Designing an antibody Fv against PqqD

The binder covers a surface of PqqD, the pyrroloquinoline quinone biosynthesis peptide chaperone from Actinomycetes, where a strand and the loop after it lie beside helices. This surface offers exposed backbone for hydrogen bonding, a patch of nonpolar side chains and a pair of positively charged arginines.

Target sequence: MTRPVLRRGVRLTYDRTRKTHVLLFPEGVLVPNPTAAAVLDLCDGASTVDDIAASLRKRYTGVQVGEVRDVLKRLTERRVVEWT

Starting Fv sequence: VH: QITLKESGPTLVKPTQTLTLTCTVSGFSLKDSSINWIRQPPGKALEWLGVIDDSGKTDYNAAFMSRLTITKDNSKNQVVLTMNNMDPVDTATYYCARQDQLLQLKAFDYWGQGTLVTVSS VL: DIQMTQSPSSLSASVGDRVTITCKASQDISDDLAWYQQKPGKAPKLLIYDASNRDTGVPDRFSGSGYGTDFTFTISSLQPEDIATYFCQQSNSYPWTFGQGTKLEIK

The predicted pose of the binder on its target:
Amino acid sequence: MTRPVLRRGVRLTYDRTRKTHVLLFPEGVLVPNPTAAAVLDLCDGASTVDDIAASLRKRYTGVQVGEVRDVLKRLTERRVVEWT
Amino acid sequence: QITLKESGPTLVKPTQTLTLTCTVSGFSLKDSSINWIRQPPGKALEWLGVIDDSGKTDYNAAFMSRLTITKDNSKNQVVLTMNNMDPVDTATYYCARQDQLLQLKAFDYWGQGTLVTVSS
Amino acid sequence: DIQMTQSPSSLSASVGDRVTITCKASQDISDDLAWYQQKPGKAPKLLIYDASNRDTGVPDRFSGSGYGTDFTFTISSLQPEDIATYFCQQSNSYPWTFGQGTKLEIK
């Protein structure tokens, strides 16, 4: 449960019509906000929550590991993310 | 667990100001919009307004002149203030979450609601 | 404001039946439509968003379809616990508006 990855069948991709990233599910499409998109982009199955927070700190100020964990928990509840 | 709970007076006299507090738990107000919706007895739900994750508000024009929504992220509270109450404002009042991480255009969690009666 | 008109206003069906409820918008709302279940004395519960997507944990007997102005909500095989009022809600433009509801009973 330490390394988040996109759930099987879920893809994050750029939608040229919407001009933003979208999450493609077997059930449909959702548009993540910039925070969710940034976290999801780092969910490679090889990075821990701490690694993701560290990577985000390179671009954003005030990133706390607890906030990243909370975002990932919500994404897991939505069955967007699973853990390895 | 994600919860929302409305609290405030259940009886208000005509012309008085109603203040309701929505207390949230299990999520951050920085990542969610909180909407206020009411349901008059036996009638359809009415959307009153929203305060988004950044603190920006939008109100139903029918109520805009007497309605204010504010929030305090540190207290996990959203406050509805509605001036000049009238008996037709009698309804069950709900606060409801709109998840902003996935930009959901629906209300995924609702409070239990509180019945506010406006009468002399 | 966008008006949402549901049909029927009430419905009686047997366990195992297919139940269909419709919702019509007064103008094009694309797929910006949600369906909710509300049991007596309880808050609404989200079932369907964006016309056809089930919310997390919603049984697959619940489904939605439609685009533009005409929307359909279906329960494929009615269960006793499905007794409730069902209503649609548009989220295409403010103010967000709701249908009047359909009261579903088991006969």

All structures and outcomes here are computed predictions, and real binding may differ. Numbering is sequential along each chain rather than by an antibody scheme. Binder residues are labelled heavy-chain or light-chain, and unlabelled residues belong to the target.

At the start, CDR-H3 lays heavy-chain Leu101 and Leu102 on the nonpolar patch, while binder aspartates pair with the target's Arg74 and Arg78. Each round mutates the baseline, meaning the best design so far.

1. In the variant with heavy-chain Leu101Val and Gln103Gly, the predicted interaction with the target is greatly weakened. In the baseline, the leucine rests against Ala36, Val71 and Arg74 and shares a backbone hydrogen bond with Asn33, while the glutamine bonds to the backbone of Val31 and Pro32. Valine is shorter and glycine has no side chain, so either could loosen CDR-H3, but the variant has no reliable pose to inspect. Both mutations are dropped.

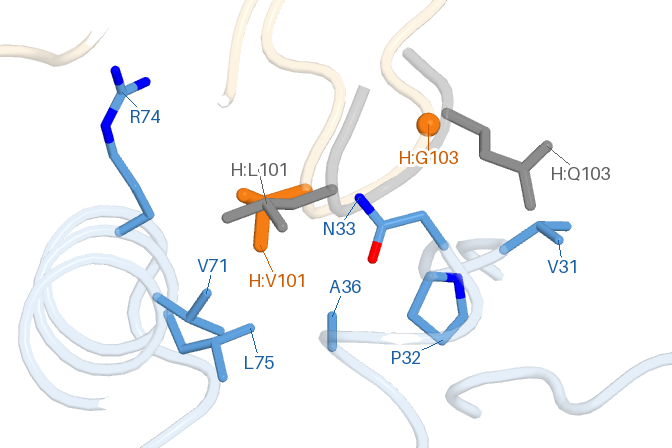
Heavy-chain Leu101Val and Gln103Gly are shown near Val31, Pro32, Asn33 and Val71, with old side chains gray, new ones orange and target residues blue. Dashes in these pictures mark polar contacts in a single prediction; the description keeps to bonds found in a majority of the models.

2. Heavy-chain Asp31Tyr greatly improves predicted binding. This CDR-H1 position gives up a salt bridge with Arg74, and the tyrosine instead lies against Val71 and makes a backbone hydrogen bond to Arg74. Nearby, heavy-chain Ser28 gains a backbone hydrogen bond to Arg74, and heavy-chain Lys30 pairs with Glu67. Covering nonpolar surface, together with these new bonds, seems to outweigh the lost charge pair. This variant becomes the baseline.

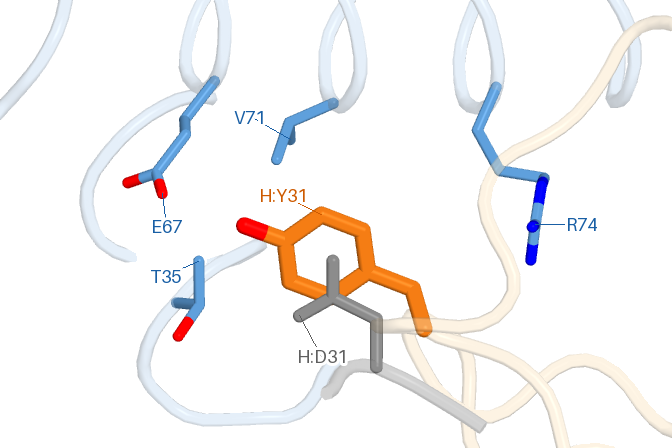
Heavy-chain Asp31Tyr is shown with Thr35, Glu67, Val71 and Arg74.

3. After heavy-chain Leu101Lys and light-chain Asp50Arg, predicted binding deteriorates sharply. The leucine sits among Thr35, Ala36, Val71 and Arg74, whereas the CDR-L2 aspartate only grazes Val29 and Leu30. Burying a positive charge beside Arg74 is plausibly costly, but with two changes and an uncertain pose the cause stays open. Neither is kept.

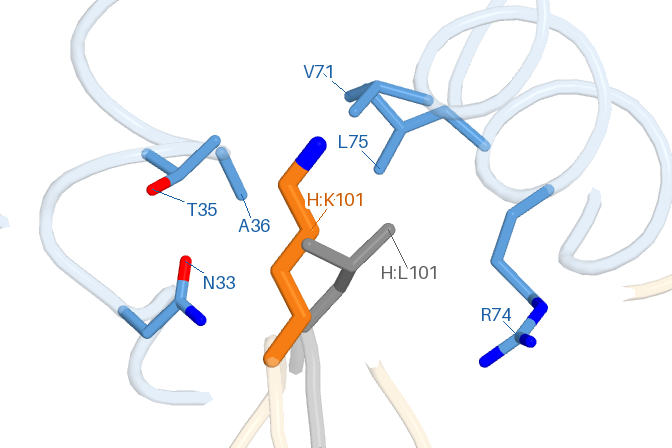
Heavy-chain Leu101Lys is laid onto the earlier design's pose, near Ala36, Val71 and Arg74.

4. Compared with the baseline, the binder carrying heavy-chain Gln103Glu shows a large loss of predicted affinity. Glutamate still touches Asn33, but the hydrogen bonds to the backbone of Val31 and Pro32 disappear. The likely reason is that an amide can donate hydrogen bonds to backbone carbonyls, while a carboxylate of similar size cannot. Glutamine stays.

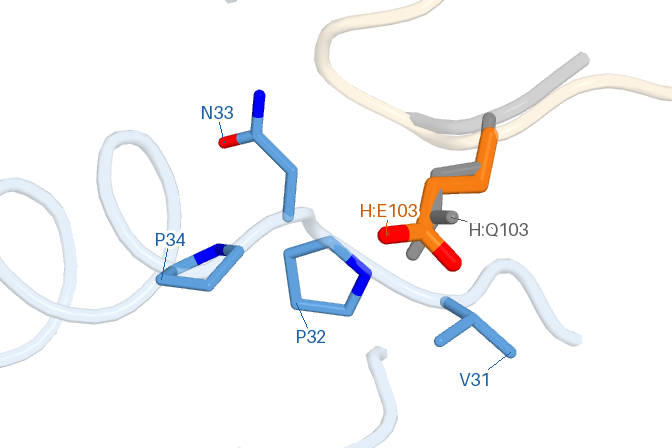
Heavy-chain Gln103Glu is shown beside Val31, Pro32, Asn33 and Pro34.

5. Once heavy-chain Asp53Ser and Gln103Asn are made, the binder is expected to grip the target far more loosely than the baseline does. Heavy-chain position 53, in CDR-H2, has no stable contact before or after. Asparagine keeps the bond to Val31 but loses Pro32 and Asn33, and heavy-chain Tyr31 loses its bond to Arg74. The shorter amide may lack reach, though its effect is not isolated. The baseline stands.

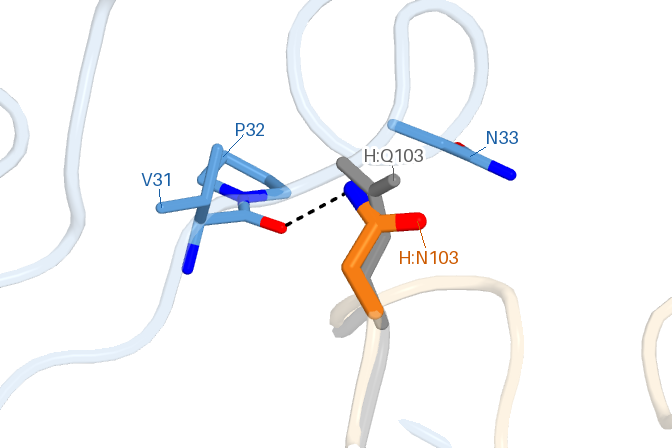
Heavy-chain Gln103Asn is shown with Val31, Pro32 and Asn33.

6. In the variant with heavy-chain Arg97Lys and Leu101Gly, the modelled interaction is much weaker. The original CDR-H3 arginine lies against Arg74 and forms a salt bridge with Glu77. Lysine preserves that charge, whereas glycine removes the whole leucine side chain from the nonpolar patch. Glycine is thus the likelier cause, but the variant cannot be placed with confidence. Both mutations are discarded.

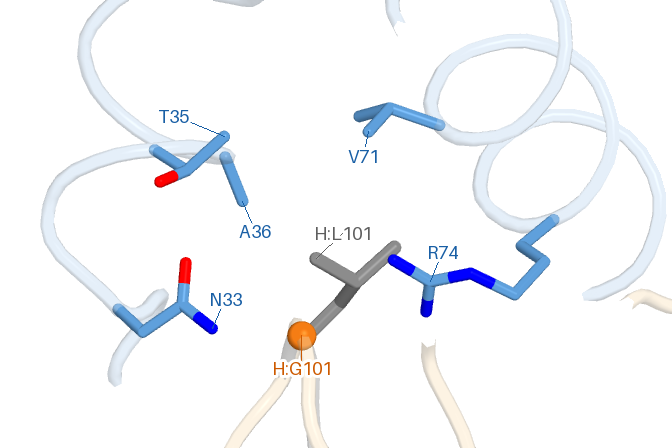
Heavy-chain Leu101Gly is shown among Asn33, Thr35, Ala36, Val71 and Arg74.

7. Heavy-chain Ser28Leu with Tyr109Glu has essentially no effect on predicted binding. The new CDR-H1 leucine touches Asp70 and retains the backbone hydrogen bond to Arg74, which needs no particular side chain. Heavy-chain position 109, in CDR-H3, makes no lasting contact in either form. The baseline is unchanged.

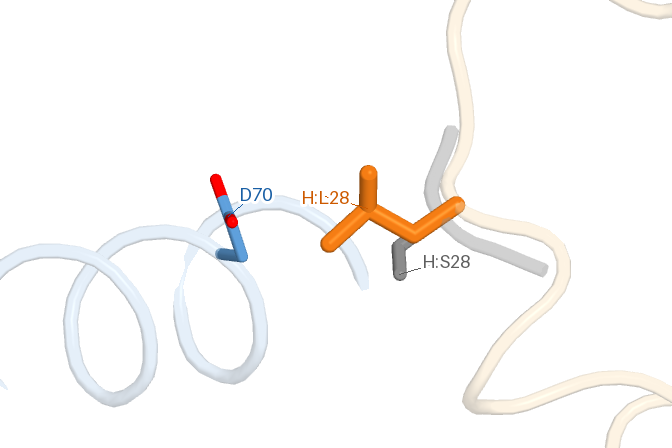
Heavy-chain Ser28Leu is shown next to Asp70.

8. After light-chain Asn53Ser and Asp55Glu, predicted binding improves. Both lie in CDR-L2. Serine, like the asparagine, touches Gly28 and hydrogen-bonds to the Val29 backbone, and glutamate keeps the salt bridge with Arg78. The unchanged contacts do not explain the gain. A longer acid might reach Arg78 with less strain, but neither mutation can be credited alone. Both enter the baseline.

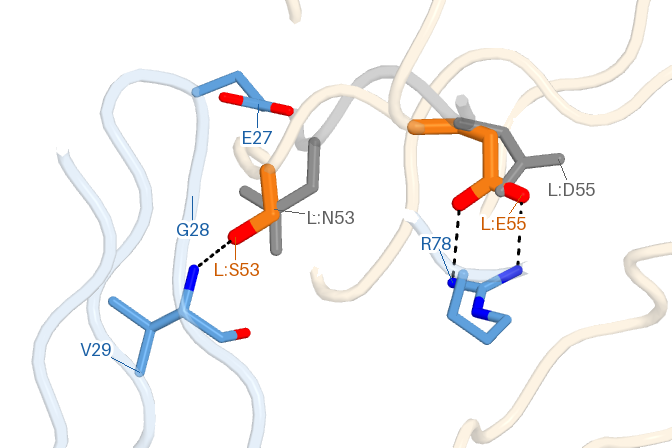
Light-chain Asn53Ser and Asp55Glu are shown with Glu27, Gly28, Val29 and Arg78.

9. Compared with the baseline, the binder carrying light-chain Arg54Lys shows about the same predicted affinity. Either residue at this CDR-L2 position leans on Glu27 and shares a backbone-to-backbone hydrogen bond with it. The two long, positive side chains appear interchangeable here, and arginine is retained.

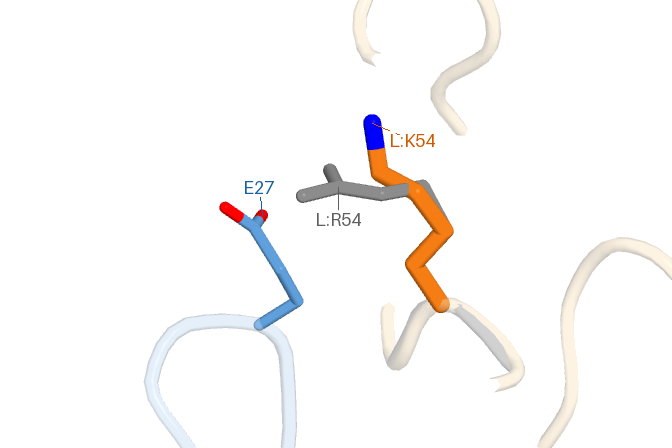
Light-chain Arg54Lys is shown beside Glu27.

10. Once heavy-chain Ser32Gly is made, the binder is predicted to hold the target much more loosely. The CDR-H1 serine hydrogen-bonds to Arg74, while glycine makes no stable contact. Heavy-chain Ser28 also loses its bond to Arg74, and heavy-chain Arg97 its packing there. The serine may organize several contacts around that arginine, and a new salt bridge from heavy-chain Asp99 to Arg78 does not compensate. Serine stays.

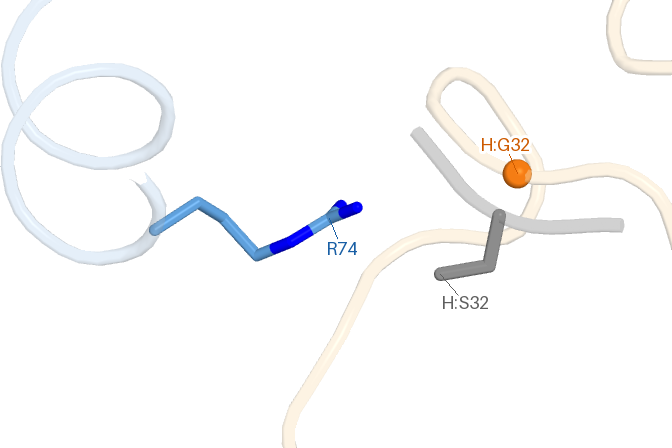
Heavy-chain Ser32Gly is shown with Arg74.

11. In the heavy-chain Leu101Asn variant, the predicted interaction is severely weakened. The leucine's fit against Thr35, Ala36, Val71 and Arg74 gives way to a complex with no dependable pose. Here the position is changed alone, and because asparagine is roughly leucine's shape but polar, the result suggests that this site needs a hydrophobic side chain. The mutation is dropped.

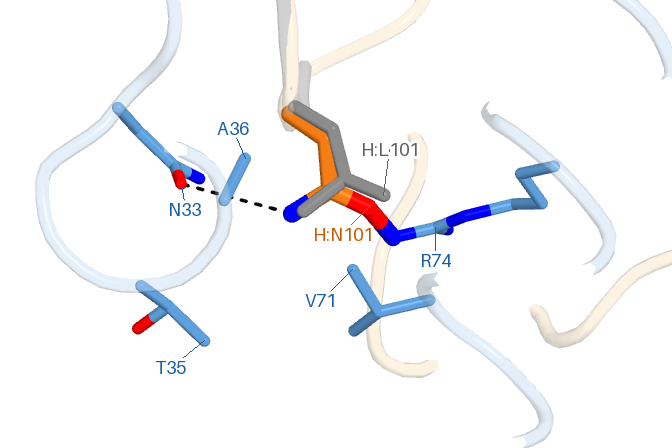
Heavy-chain Leu101Asn is shown among Thr35, Ala36, Val71 and Arg74.

12. Heavy-chain Lys30Asn with Leu101Tyr greatly weakens predicted binding. Asparagine forfeits the CDR-H1 salt bridge with Glu67. The new tyrosine keeps Asn33, Val71 and Arg74 and adds a hydrogen bond to Asp70, but no longer meets Thr35 or Ala36, and heavy-chain Tyr31 shifts from Val71 to Glu67. A poorly fitting ring, the lost charge pair or both may be responsible. Neither mutation is kept.

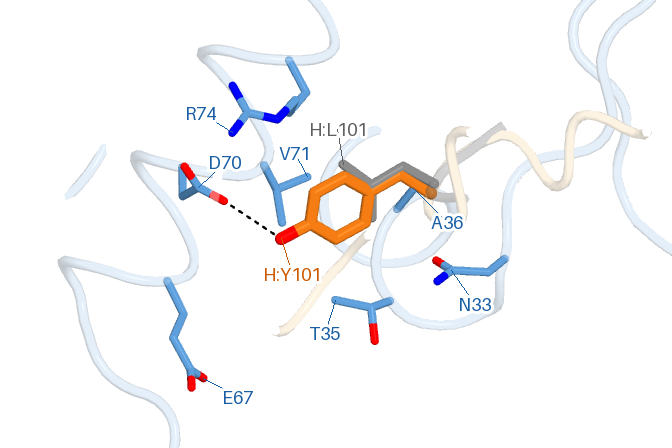
Heavy-chain Leu101Tyr is shown with Asn33, Asp70, Val71 and Arg74.

13. After heavy-chain Gly26Tyr and Leu102Trp, modelled binding deteriorates. Heavy-chain position 26, in CDR-H1, only brushes the target either way. In CDR-H3, tryptophan keeps the leucine's contacts with Leu30, Pro32, Leu75 and Arg78 and adds Leu23, Leu40 and Val80. However, heavy-chain Gln103 loses its bond to Val31, so the bulky ring may displace its neighbour, although the two mutations are not separated. The baseline stands.

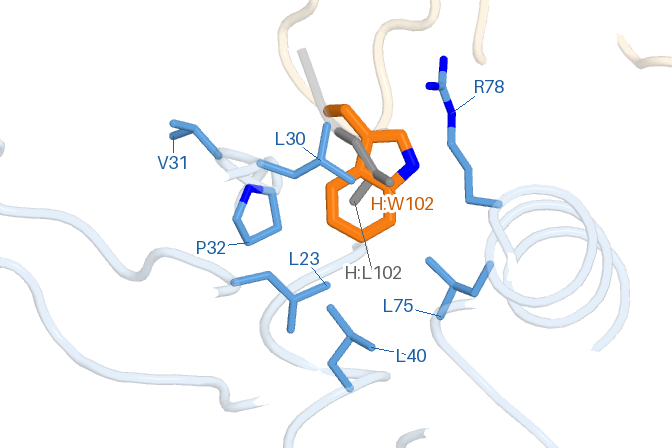
Heavy-chain Leu102Trp is shown among Leu23, Leu30, Pro32, Leu40, Leu75 and Arg78.

14. Compared with the baseline, the binder carrying heavy-chain Tyr31Phe and Leu101Phe shows a large loss of computed affinity. Both positions keep their backbone hydrogen bonds. Heavy-chain Phe31 rests on Asp70 instead of Val71, and heavy-chain Phe101 loses Thr35. As in round 12, a ring replacing the leucine may crowd CDR-H1 away from Val71, but the missing tyrosine hydroxyl could also matter. Both mutations are discarded.

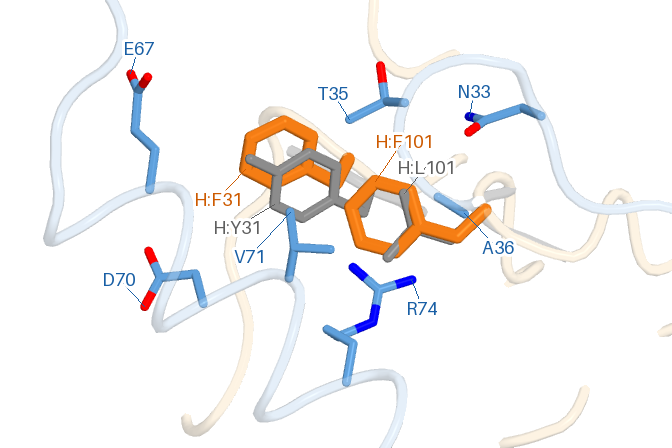
Heavy-chain Tyr31Phe and Leu101Phe are shown with Thr35, Asp70, Val71 and Arg74.

15. Once heavy-chain Arg97Glu is made, the binder is expected to grip the target about as tightly as the baseline does. The arginine pairs with Glu77 but sits near the like charges of Arg74 and Arg78. Glutamate instead pairs with Arg74, and heavy-chain Asp99 and Asp108 gain salt bridges. Meanwhile, heavy-chain Ser28, Tyr31 and Ser32 all lose their hydrogen bonds to the target's Arg74. Gains and losses apparently cancel, and the mutation is not carried forward.

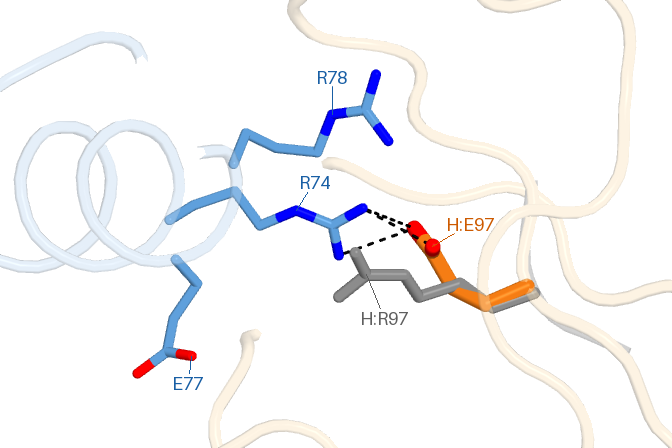
Heavy-chain Arg97Glu is shown with Arg74, Glu77 and Arg78.

The best design overall is the baseline from round 8, carrying heavy-chain Asp31Tyr and light-chain Asn53Ser and Asp55Glu. It is predicted to bind far better than the starting Fv, and its interface is modelled with confidence.

Final Fv sequence: VH: QITLKESGPTLVKPTQTLTLTCTVSGFSLKYSSINWIRQPPGKALEWLGVIDDSGKTDYNAAFMSRLTITKDNSKNQVVLTMNNMDPVDTATYYCARQDQLLQLKAFDYWGQGTLVTVSS VL: DIQMTQSPSSLSASVGDRVTITCKASQDISDDLAWYQQKPGKAPKLLIYDASSRETGVPDRFSGSGYGTDFTFTISSLQPEDIATYFCQQSNSYPWTFGQGTKLEIK

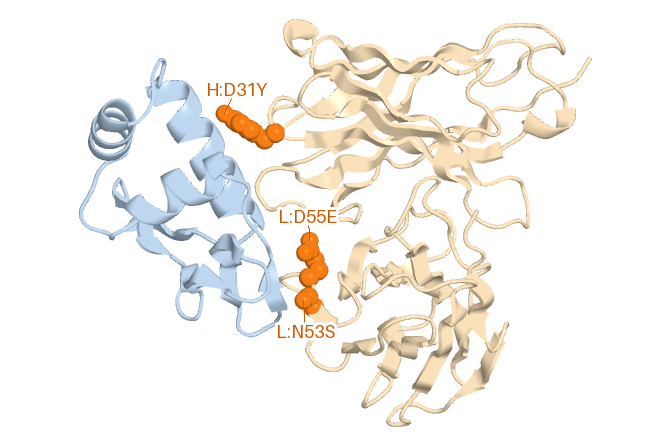
The whole final complex is shown with the target pale blue, the binder pale orange and the side chains that differ from the start as orange spheres.

Against this target, the predictions favor a CDR-H3 with medium-sized aliphatic side chains on the nonpolar patch, as in heavy-chain Leu101 and Leu102, followed by heavy-chain Gln103, an amide long enough to reach the backbone of both Val31 and Pro32. In CDR-H1, they favor heavy-chain Tyr31 over Val71 and the small hydroxyl side chain of heavy-chain Ser32 at Arg74. Acids at heavy-chain Asp99 and Asp108 meet the two target arginines, though neither is varied. In CDR-L2, light-chain Ser53 and Glu55 are favored as a pair, contacting the target's Val29 backbone and Arg78 respectively.

The predictions most directly disfavor heavy-chain Leu101Asn, Gln103Glu and Ser32Gly. Smaller, charged or aromatic replacements for heavy-chain Leu101, shorter ones for heavy-chain Gln103 and tryptophan for heavy-chain Leu102 also fare poorly, though always alongside another mutation. Extra contacts or salt bridges bring no predicted gain in the variants that give up existing hydrogen bonds to Arg74 or to the backbone of the target's loop.